The binder covered a surface formed by several β-strands and adjoining loops of a secreted protein from Micromonosporaceae, where exposed aromatic and aliphatic side chains lay among charged and polar ones. The starting design was a 72-residue minibinder that met this surface with its own strands. All structures and binding outcomes below were computed, and none was tested by experiment.

Target sequence: MALKKMLTTVGMSAAAVVTSFAVASPALAYDTSWKTDDGDPGGVVYWTANGDVVKICDIEADGWATSAQVFSVRPDGLRAFEYQFYVGGNGSCADRKASEGATFNLPEDRKVFINLCLMKDDWARLDYCDSGTVAQG

Starting binder sequence: MKRIELSFEVKDFEEVKEVVRKVGEELKEDEITGLTIRTPDNVYEAVVFKHKGSVYATILDKNNKTWSLKIK

A model of the two together, with the target as the first chain:
Amino acid sequence: MALKKMLTTVGMSAAAVVTSFAVASPALAYDTSWKTDDGDPGGVVYWTANGDVVKICDIEADGWATSAQVFSVRPDGLRAFEYQFYVGGNGSCADRKASEGATFNLPEDRKVFINLCLMKDDWARLDYCDSGTVAQG
Amino acid sequence: MKRIELSFEVKDFEEVKEVVRKVGEELKEDEITGLTIRTPDNVYEAVVFKHKGSVYATILDKNNKTWSLKIK
Repeated sequence: MALKKMLTTVGMSAAAVVTSFAVASPALAYDTSWKTDDGDPGGVVYWTANGDVVKICDIEADGWATSAQVFSVRPDGLRAFEYQFYVGGNGSCADRKASEGATFNLPEDRKVFINLCLMKDDWARLDYCDSGTVAQG
Repeated sequence: MKRIELSFEVKDFEEVKEVVRKVGEELKEDEITGLTIRTPDNVYEAVVFKHKGSVYATILDKNNKTWSLKIK
């Protein structure tokens, strides 16, 4: 983030700053992304391996929320549940990540399976699910 | 969250739903647990949880088909 405004124009040189570059915004930096399985997708997930970040956004105003259920994949292929969450409201996003606590710090050395669905009536109706398996960094 | 490795073997999907319902009856508010349930021709992973007094479950099979249930 750059507070590239160099500040102050007034005769004070104290305002100098910084430039930088370039840092991708955390909200935009991700390794993999996909959307719910509906013809005009209503939800999207973004995965970033560094920090175990799962971010979902509700991208249509259609009365459905966007949900993610996150599992770690065991060596035998079974998927062990880790956590779930949702976000509602067109344009709203939410995320979970390892820095939030042990629940979100996914087991290292396992792939991660994410079931991304639209959700209505709280968790009573999940539909248009599109799941994916991603690698941890 | 709970990493309980409860594993059940049952005859068919109707019994998968019955296991899920019975586990859900024992949950306290805001508890959530994962289950593995096997039938002769499939493996299901279920997430069963209680939220605001209602019990819900999601069941996924080995091909990622998803069912959602509200259990009273």

Binder strands 1 to 3 faced mainly the target stretch containing R74, L78, R79, F81 and Q84. Strand 4 crossed target Q69, F71 and N115, and strands 4 and 5 both reached the target segment from D122 to L126. Each mutant was made from and compared with the parent sequence, meaning the best design up to that point. All substitutions were in the binder.

The first mutant, G34K/F49I/L60I/S68A, was predicted to bind better than the starting design. On strand 5, A68 gave up the serine's hydrogen bonds to the target backbone at A124 and L126 but stayed against R125 and L126, suggesting that those bonds were dispensable. On strand 4, I60 kept target F71 and N115 and lost F113. I49 on strand 3 exchanged target W123 for F81, which K34 on strand 2 only grazed, as the glycine had. No single substitution could be credited, and all four entered the parent sequence.

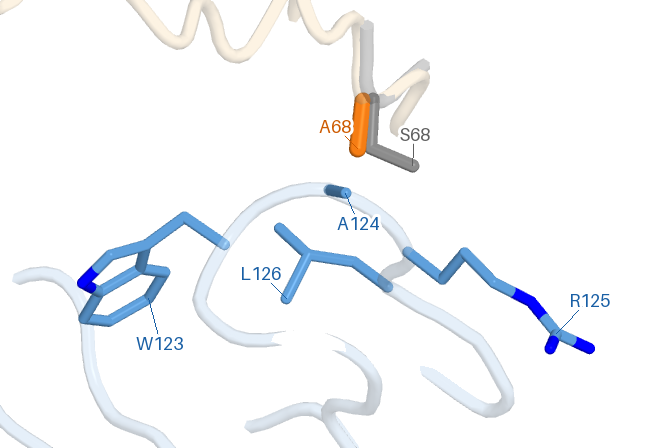
Binder substitution S68A beside target A124, R125 and L126, with the old side chain in gray, the new one in orange and target residues in blue. Dashes in these pictures mark polar contacts in a single prediction; the description keeps to bonds found in a majority of the models.

Predicted affinity was lower for R3K/K22E/K34T. On strand 1, R3 had hydrogen-bonded to the target backbone at F81 and E82. Lysine, which lacks arginine's broad guanidinium group, kept only the E82 bond, although it added a salt bridge there. T34 settled against target F81, while binder I49 lost target F81 and Q84. Position 22, on the binder's helix, made no lasting contact with either side chain.

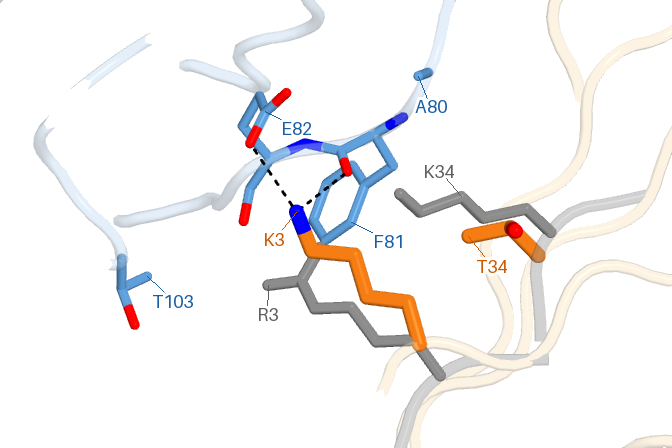
Binder substitutions R3K and K34T with target A80, F81 and E82.

The mutant Y56F/T58W/N64I was far inferior by the score. In the parent sequence, Y56 on strand 4 lay against the target loop D122 to A124, T58 hydrogen-bonded to target Q69, and N64 on strand 5 offered a polar amide near target R79. The mutant could not be placed reliably on the target. Crowding by tryptophan and the removal of polar groups were both plausible causes.

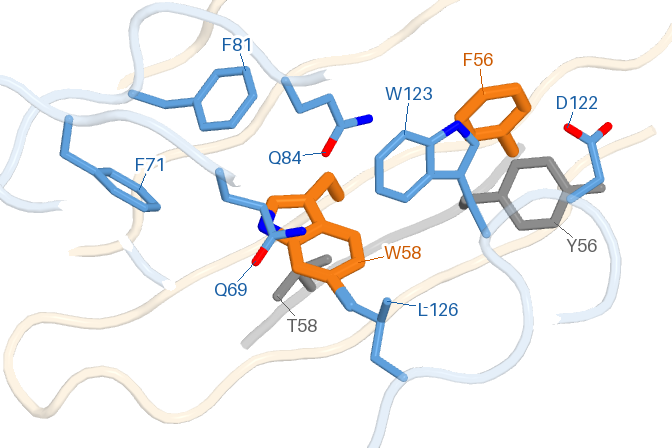
Binder substitutions T58W and Y56F with target Q69, F71, D122, W123 and L126.

Together, R38H, E45R and T66S were predicted to destabilize the complex greatly. E45 on strand 3 had formed a salt bridge with target R79 and a hydrogen bond to its backbone. T66 on strand 5 had bonded to target N115 and touched L126 and C129, whereas R38 had only brushed target L78. No dependable binding mode emerged, but an arginine facing target R79 would be expected to turn attraction into repulsion.

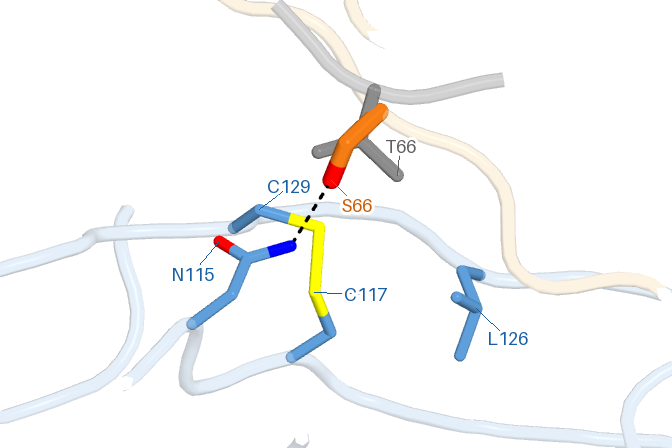
Binder substitution T66S among target N115, C117, L126 and C129.

With R38V/E45D/V47I, the binder was predicted to bind worse. D45 preserved the salt bridge to target R79 but lost the backbone hydrogen bond and the L78 contact, suggesting that glutamate's length mattered along with its charge. I47 touched target F71 and F81 as valine had, and V38 had no stable partner. Elsewhere, binder E5, I32 and T36 disengaged from target R74, F81 and L78, respectively.

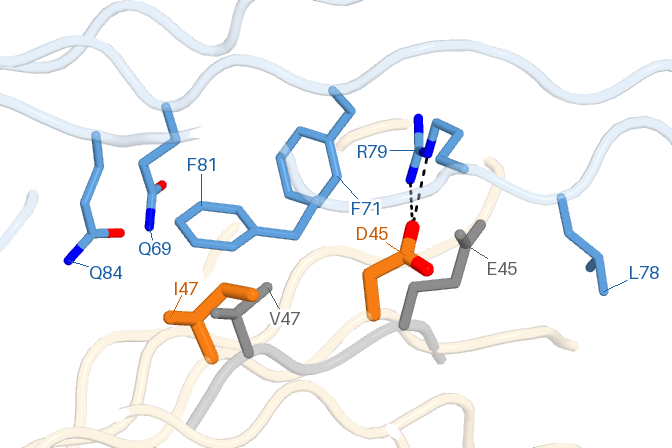
Binder substitutions E45D and V47I with target F71, L78, R79 and F81.

T36I/E45Y/V47I/Y56D gave a much lower predicted affinity. Y45 rested against target F71, L78 and R79 without either of glutamate's polar links. I36 lost target L78, and I47 lost target F71. D56 retained only W123 of the target loop and brought a negative charge near target D122, so both reduced packing and repulsion may have contributed.

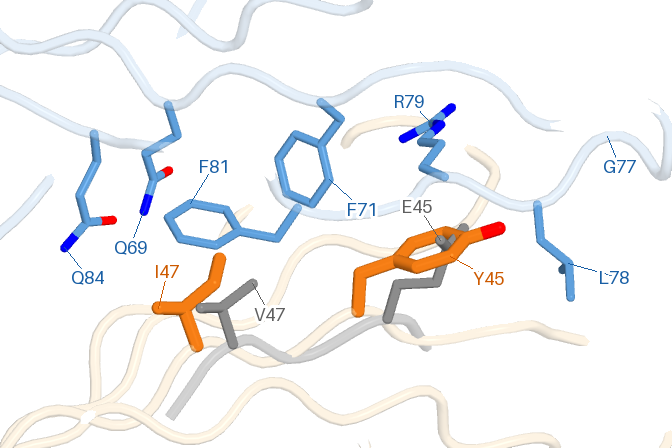
Binder substitutions E45Y and V47I with target F71, L78, R79 and F81.

By the score, V43L/I49N/T58V/D61S was far inferior to the parent sequence. Valine resembles threonine in shape but has no hydroxyl, and V58 kept target L126 while losing Q69 and its hydrogen bond. The polar N49 left target F81 and scarcely reached Q84. These losses apparently outweighed the closer fit of L43 to target L78 and a hydrogen bond from the S61 backbone to target R79.

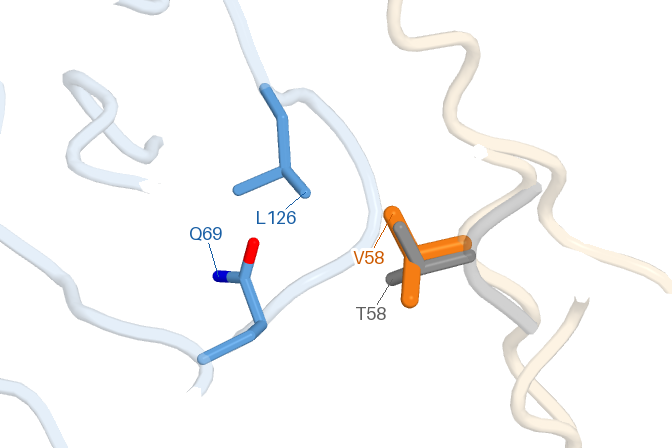
Binder substitution T58V with target Q69 and L126.

The combination E5M/K34Y/E45R was predicted to bind much worse. It removed the glutamates that had paired with target R74 and R79, and put a large ring at a position beside target F81. The resulting complex was too uncertain for contacts to be assigned, although lost charge complementarity was a reasonable inference.

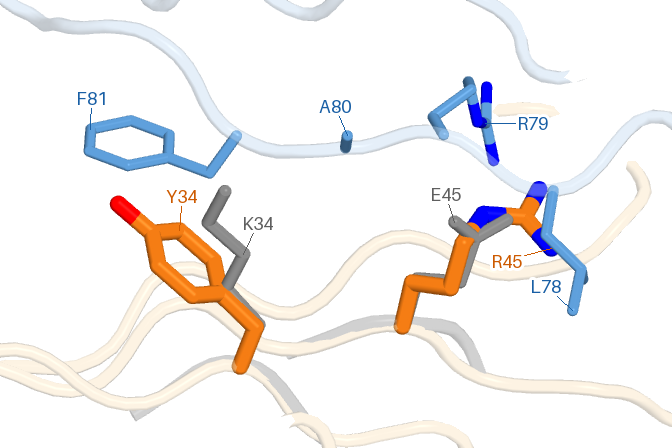
Binder substitutions E45R and K34Y, overlaid on the parent pose, near target L78, R79 and F81.

Predicted affinity fell sharply with I60Y/T66W/A68L. The compact parent residues had fitted against target F71, N115, R125, L126 and C129, and every replacement was larger. The model found no convincing arrangement of the two proteins, possibly because binder strands 4 and 5 lay too close to the target to accept so much added volume.

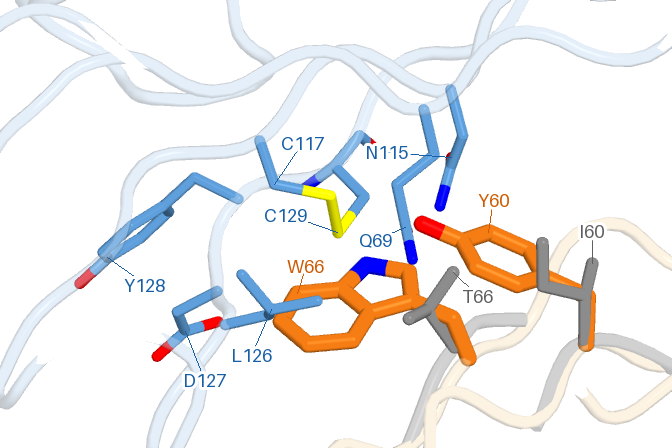
Binder substitutions I60Y and T66W, overlaid on the parent pose, near target N115, C117, L126 and C129.

Y56F/D61L/A68P was predicted to destabilize the complex strongly. Without the tyrosine hydroxyl, F56 held target W123 but no longer D122 or A124. L61 lost the aspartate's marginal contact with target R79. P68 lost target R125, and proline, having no backbone NH, may also have disturbed strand 5. Nearby contacts were rearranged, with packing against target N115 passing from binder I60 to T66.

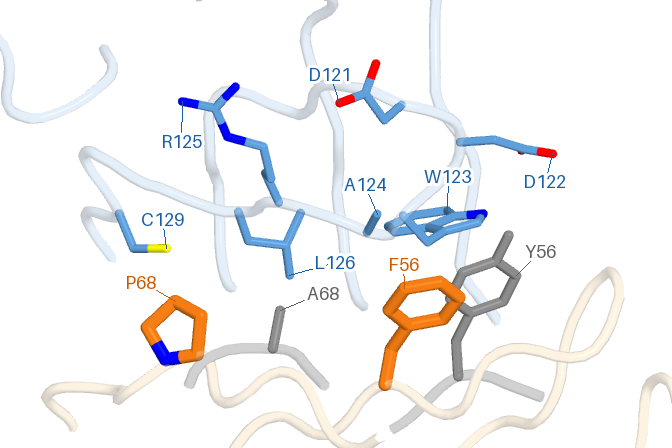
Binder substitutions Y56F and A68P along target residues D121 to L126.

The mutant E5D/I32L/Y56L proved inferior by the score. D5 still paired with target R74, and L32 still lay against target F81. L56, however, reached only A124 of the target loop, which suggested that leucine could not replace the broad ring. Binder R3 also lost its bond to target F81, and binder I49 separated from target F81 and Q84.

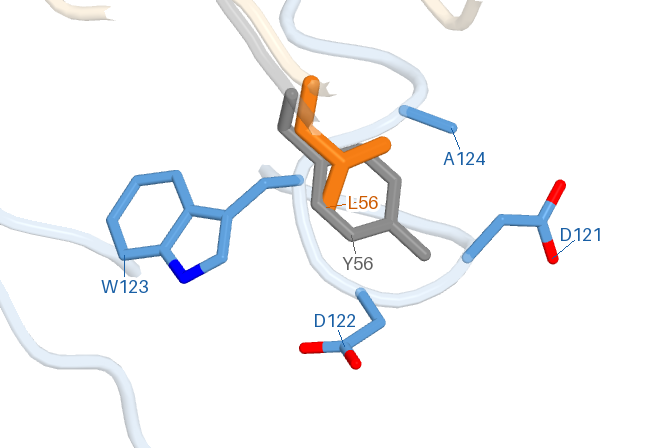
Binder substitution Y56L beside target D121, D122, W123 and A124.

Much worse binding was predicted for R3F/I32V/V47Q/T58A. The substitutions removed the side chains that had hydrogen-bonded to target Q69 and to the target backbone at F81 and E82. They also shortened residue 32 beside target F81 and put an amide where V47 had met the rings of target F71 and F81. Without a trustworthy model of the complex, these possible causes could not be separated.

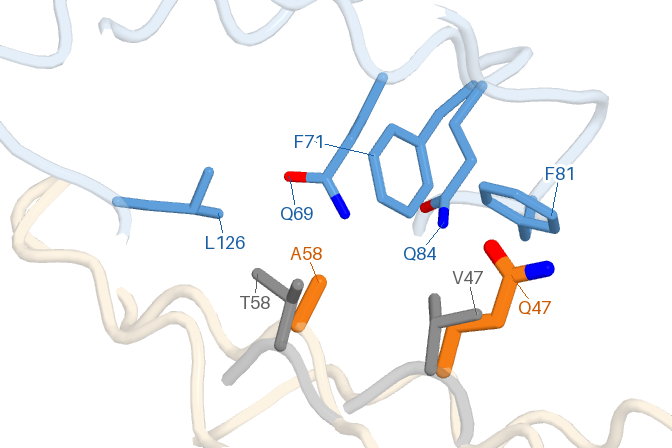
Binder substitutions T58A and V47Q, overlaid on the parent pose, near target Q69, F71, F81 and L126.

Predicted affinity was higher for K34E/I49F/L69I. Where lysine had only grazed target F81, E34 lay against it and hydrogen-bonded to its backbone, and a negative charge may also have suited the nearby target arginines. F49, a return to the starting residue, exchanged target F81 for W123 and kept Q84. The unchanged binder H51 gained contacts with target Y86, D122 and W123, while I69, like leucine, hardly touched target A124. The substitutions were not tested separately, and all three were carried into the parent sequence.

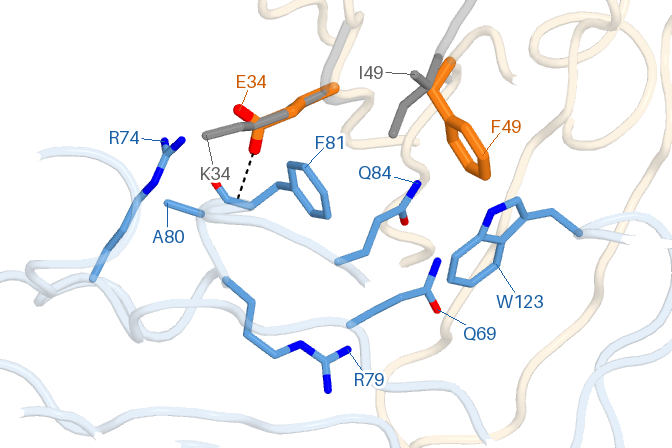
Binder substitutions K34E and I49F with target R74, F81, Q84 and W123.

Against this parent sequence, E34V/F49W/Y56E was far inferior by the score. V34 stayed against target F81 but lost the hydrogen bond, and W49 kept the same partners as phenylalanine. E56 made only glancing contact with target D121, D122 and W123, consistent with repulsion by the two aspartates. Binder H51 gained a hydrogen bond to target D122 but lost Y86 and W123.

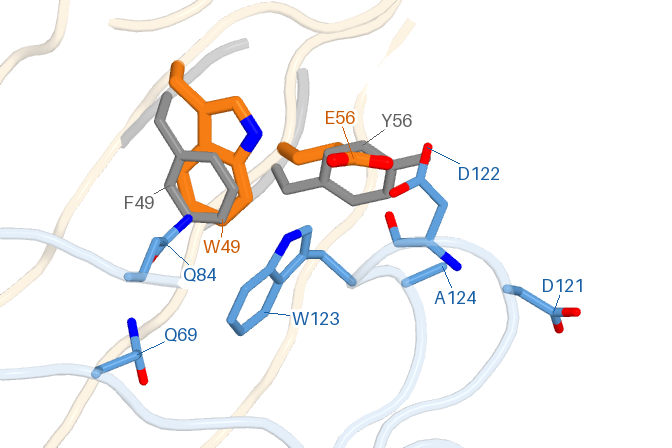
Binder substitutions Y56E and F49W with target Q84, D121, D122 and W123.

R3E/E5Y/T66F was predicted to bind far worse. On strand 1, E3 lost arginine's bonds to the target backbone, and Y5 could not form the salt bridge with target R74. F66 spread over target N115, C117, L126 and C129 at the expense of the N115 hydrogen bond. The binder shifted, and its T36, H51 and T58 lost target L78, Y86 and L126, respectively.

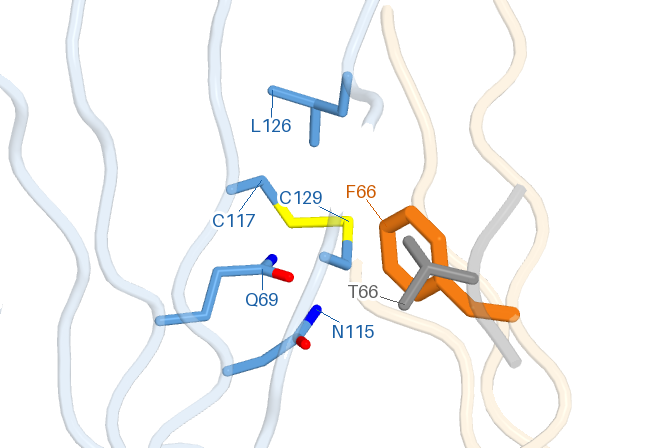
Binder substitution T66F among target N115, C117, L126 and C129.

A large destabilization of the complex was predicted for R3P/R38E/H51Q/I69W. Neither P3 nor E38 engaged the target consistently, Q51 left the target patch of Y86, D122 and W123, and W69 only skimmed the surface. The binder moved to a different position, in which E34 paired with target R74 but no longer lay against F81. Loss of the R3 and H51 contacts may have allowed this movement.

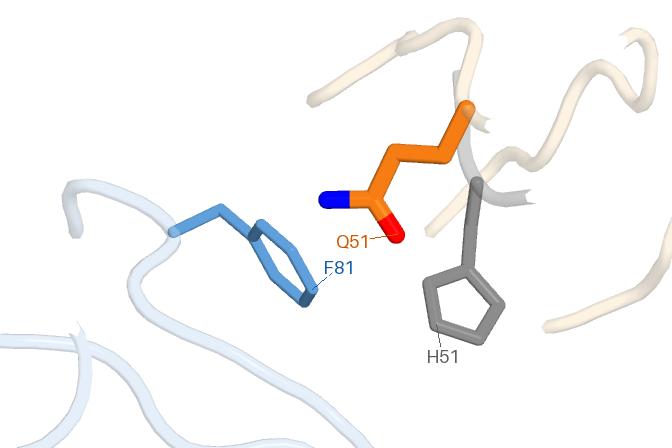
Binder substitution H51Q near target F81, with the parent binder overlaid on the mutant pose.

The mutant R3Q/E34D/N64Q/K70L had a much lower predicted affinity. D34 and L70 preserved the parent contacts with target F81 and A124, respectively, which made the other substitutions likelier causes. Q3 did not reproduce arginine's bonds to the target backbone, and Q64 touched target F113 and S131 but lost the hydrogen bond to R79. Binder F49 also lost target Q84, and binder H51 lost target Y86 and D122.

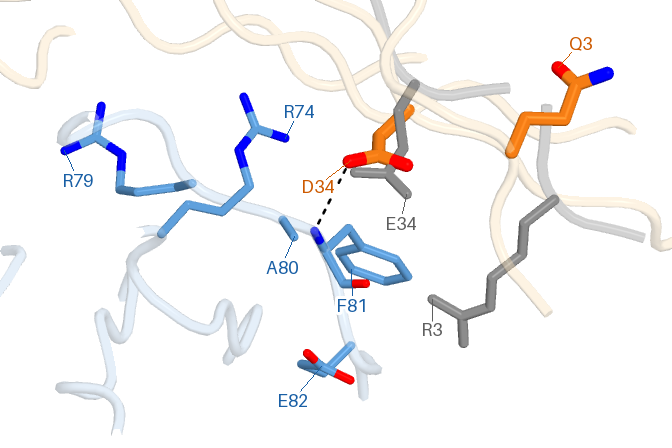
Binder substitutions E34D and R3Q with target R74, R79, F81 and E82.

Introducing E5Q/F49M/D61E made the design far inferior by the score. Q5 reduced the salt bridge with target R74 to a hydrogen bond, the flexible M49 held target W123 but not Q84, and the backbone at position 61 no longer bonded to target R79. Binder T36 lost target L78, and binder H51 lost target Y86 and D122. Several modest losses appeared to have accumulated.

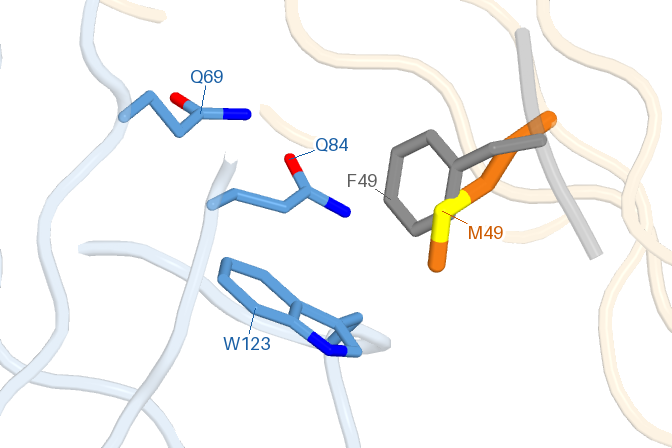
Binder substitution F49M with target Q69, Q84 and W123.

R3K/T58L/A68S was predicted to bind worse than the parent sequence. K3 bonded to the target backbone at F81 but not at E82. L58 added contact with target W123 but could not hydrogen-bond to Q69. S68 restored the starting design's bonds to the target backbone at A124 and L126 and lost R125, and the regained bonds evidently did not offset the other changes.

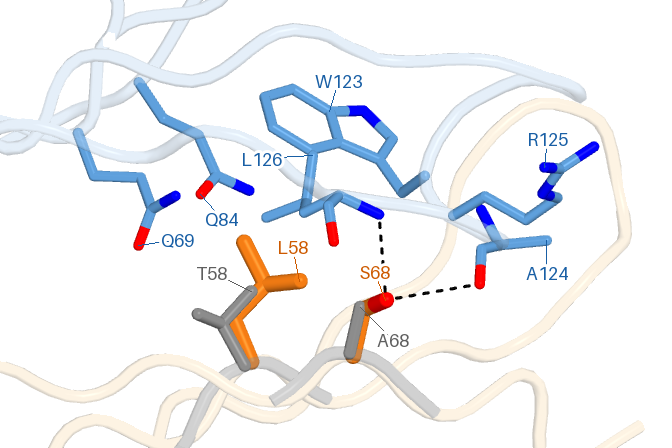
Binder substitutions A68S and T58L with target Q69, W123, A124, R125 and L126.

The best design overall was the one produced by K34E/I49F/L69I. It differed from the starting design by G34E, L60I, S68A and L69I, was predicted to bind far better, and had a confidently modelled interface.

Final binder sequence: MKRIELSFEVKDFEEVKEVVRKVGEELKEDEITELTIRTPDNVYEAVVFKHKGSVYATIIDKNNKTWAIKIK

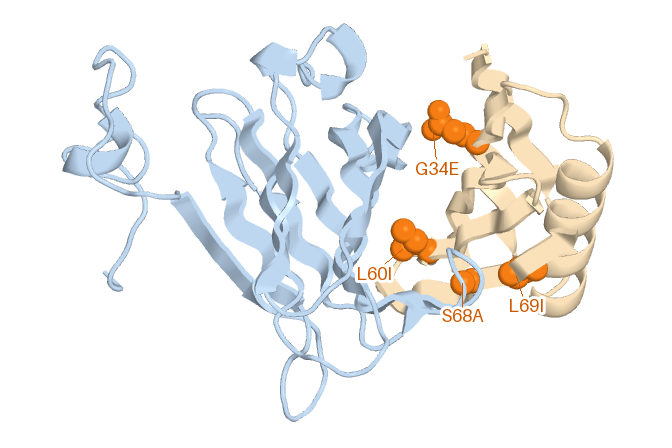
The whole final complex, with the target in pale blue, the binder in pale orange and side chains that differ from the start as orange spheres.

The predictions favored a binder that met the target's arginines and exposed backbone with polar groups of suitable charge and length. Binder E5 and E45 paired with target R74 and R79, and binder N64 and the D61 backbone also bonded to target R79. Binder R3 bridged the target backbone at F81 and E82, which no replacement managed, and E34 added a bond to target F81. In the middle of the interface, the predictions favored compact side chains: binder I32, V47 and I60 against target phenylalanines, T36 against target L78, A68 against target R125 and L126, and T58 and T66 combining packing with hydrogen bonds to target Q69 and N115. Around target W123, they favored the rings of binder F49, H51 and Y56.

The predictions disfavored mutants that shortened, neutralized or reversed the charge of binder E45, replaced R3 or T58, or added bulky rings at positions 58, 60 or 66. Every mutant that replaced Y56 also fared worse, including those that put an acid beside the target's acidic loop. Because substitutions were always made in groups, these preferences remained inferences from recurring patterns, the broadest being that extra nonpolar contact did not compensate for a lost, well-placed polar interaction.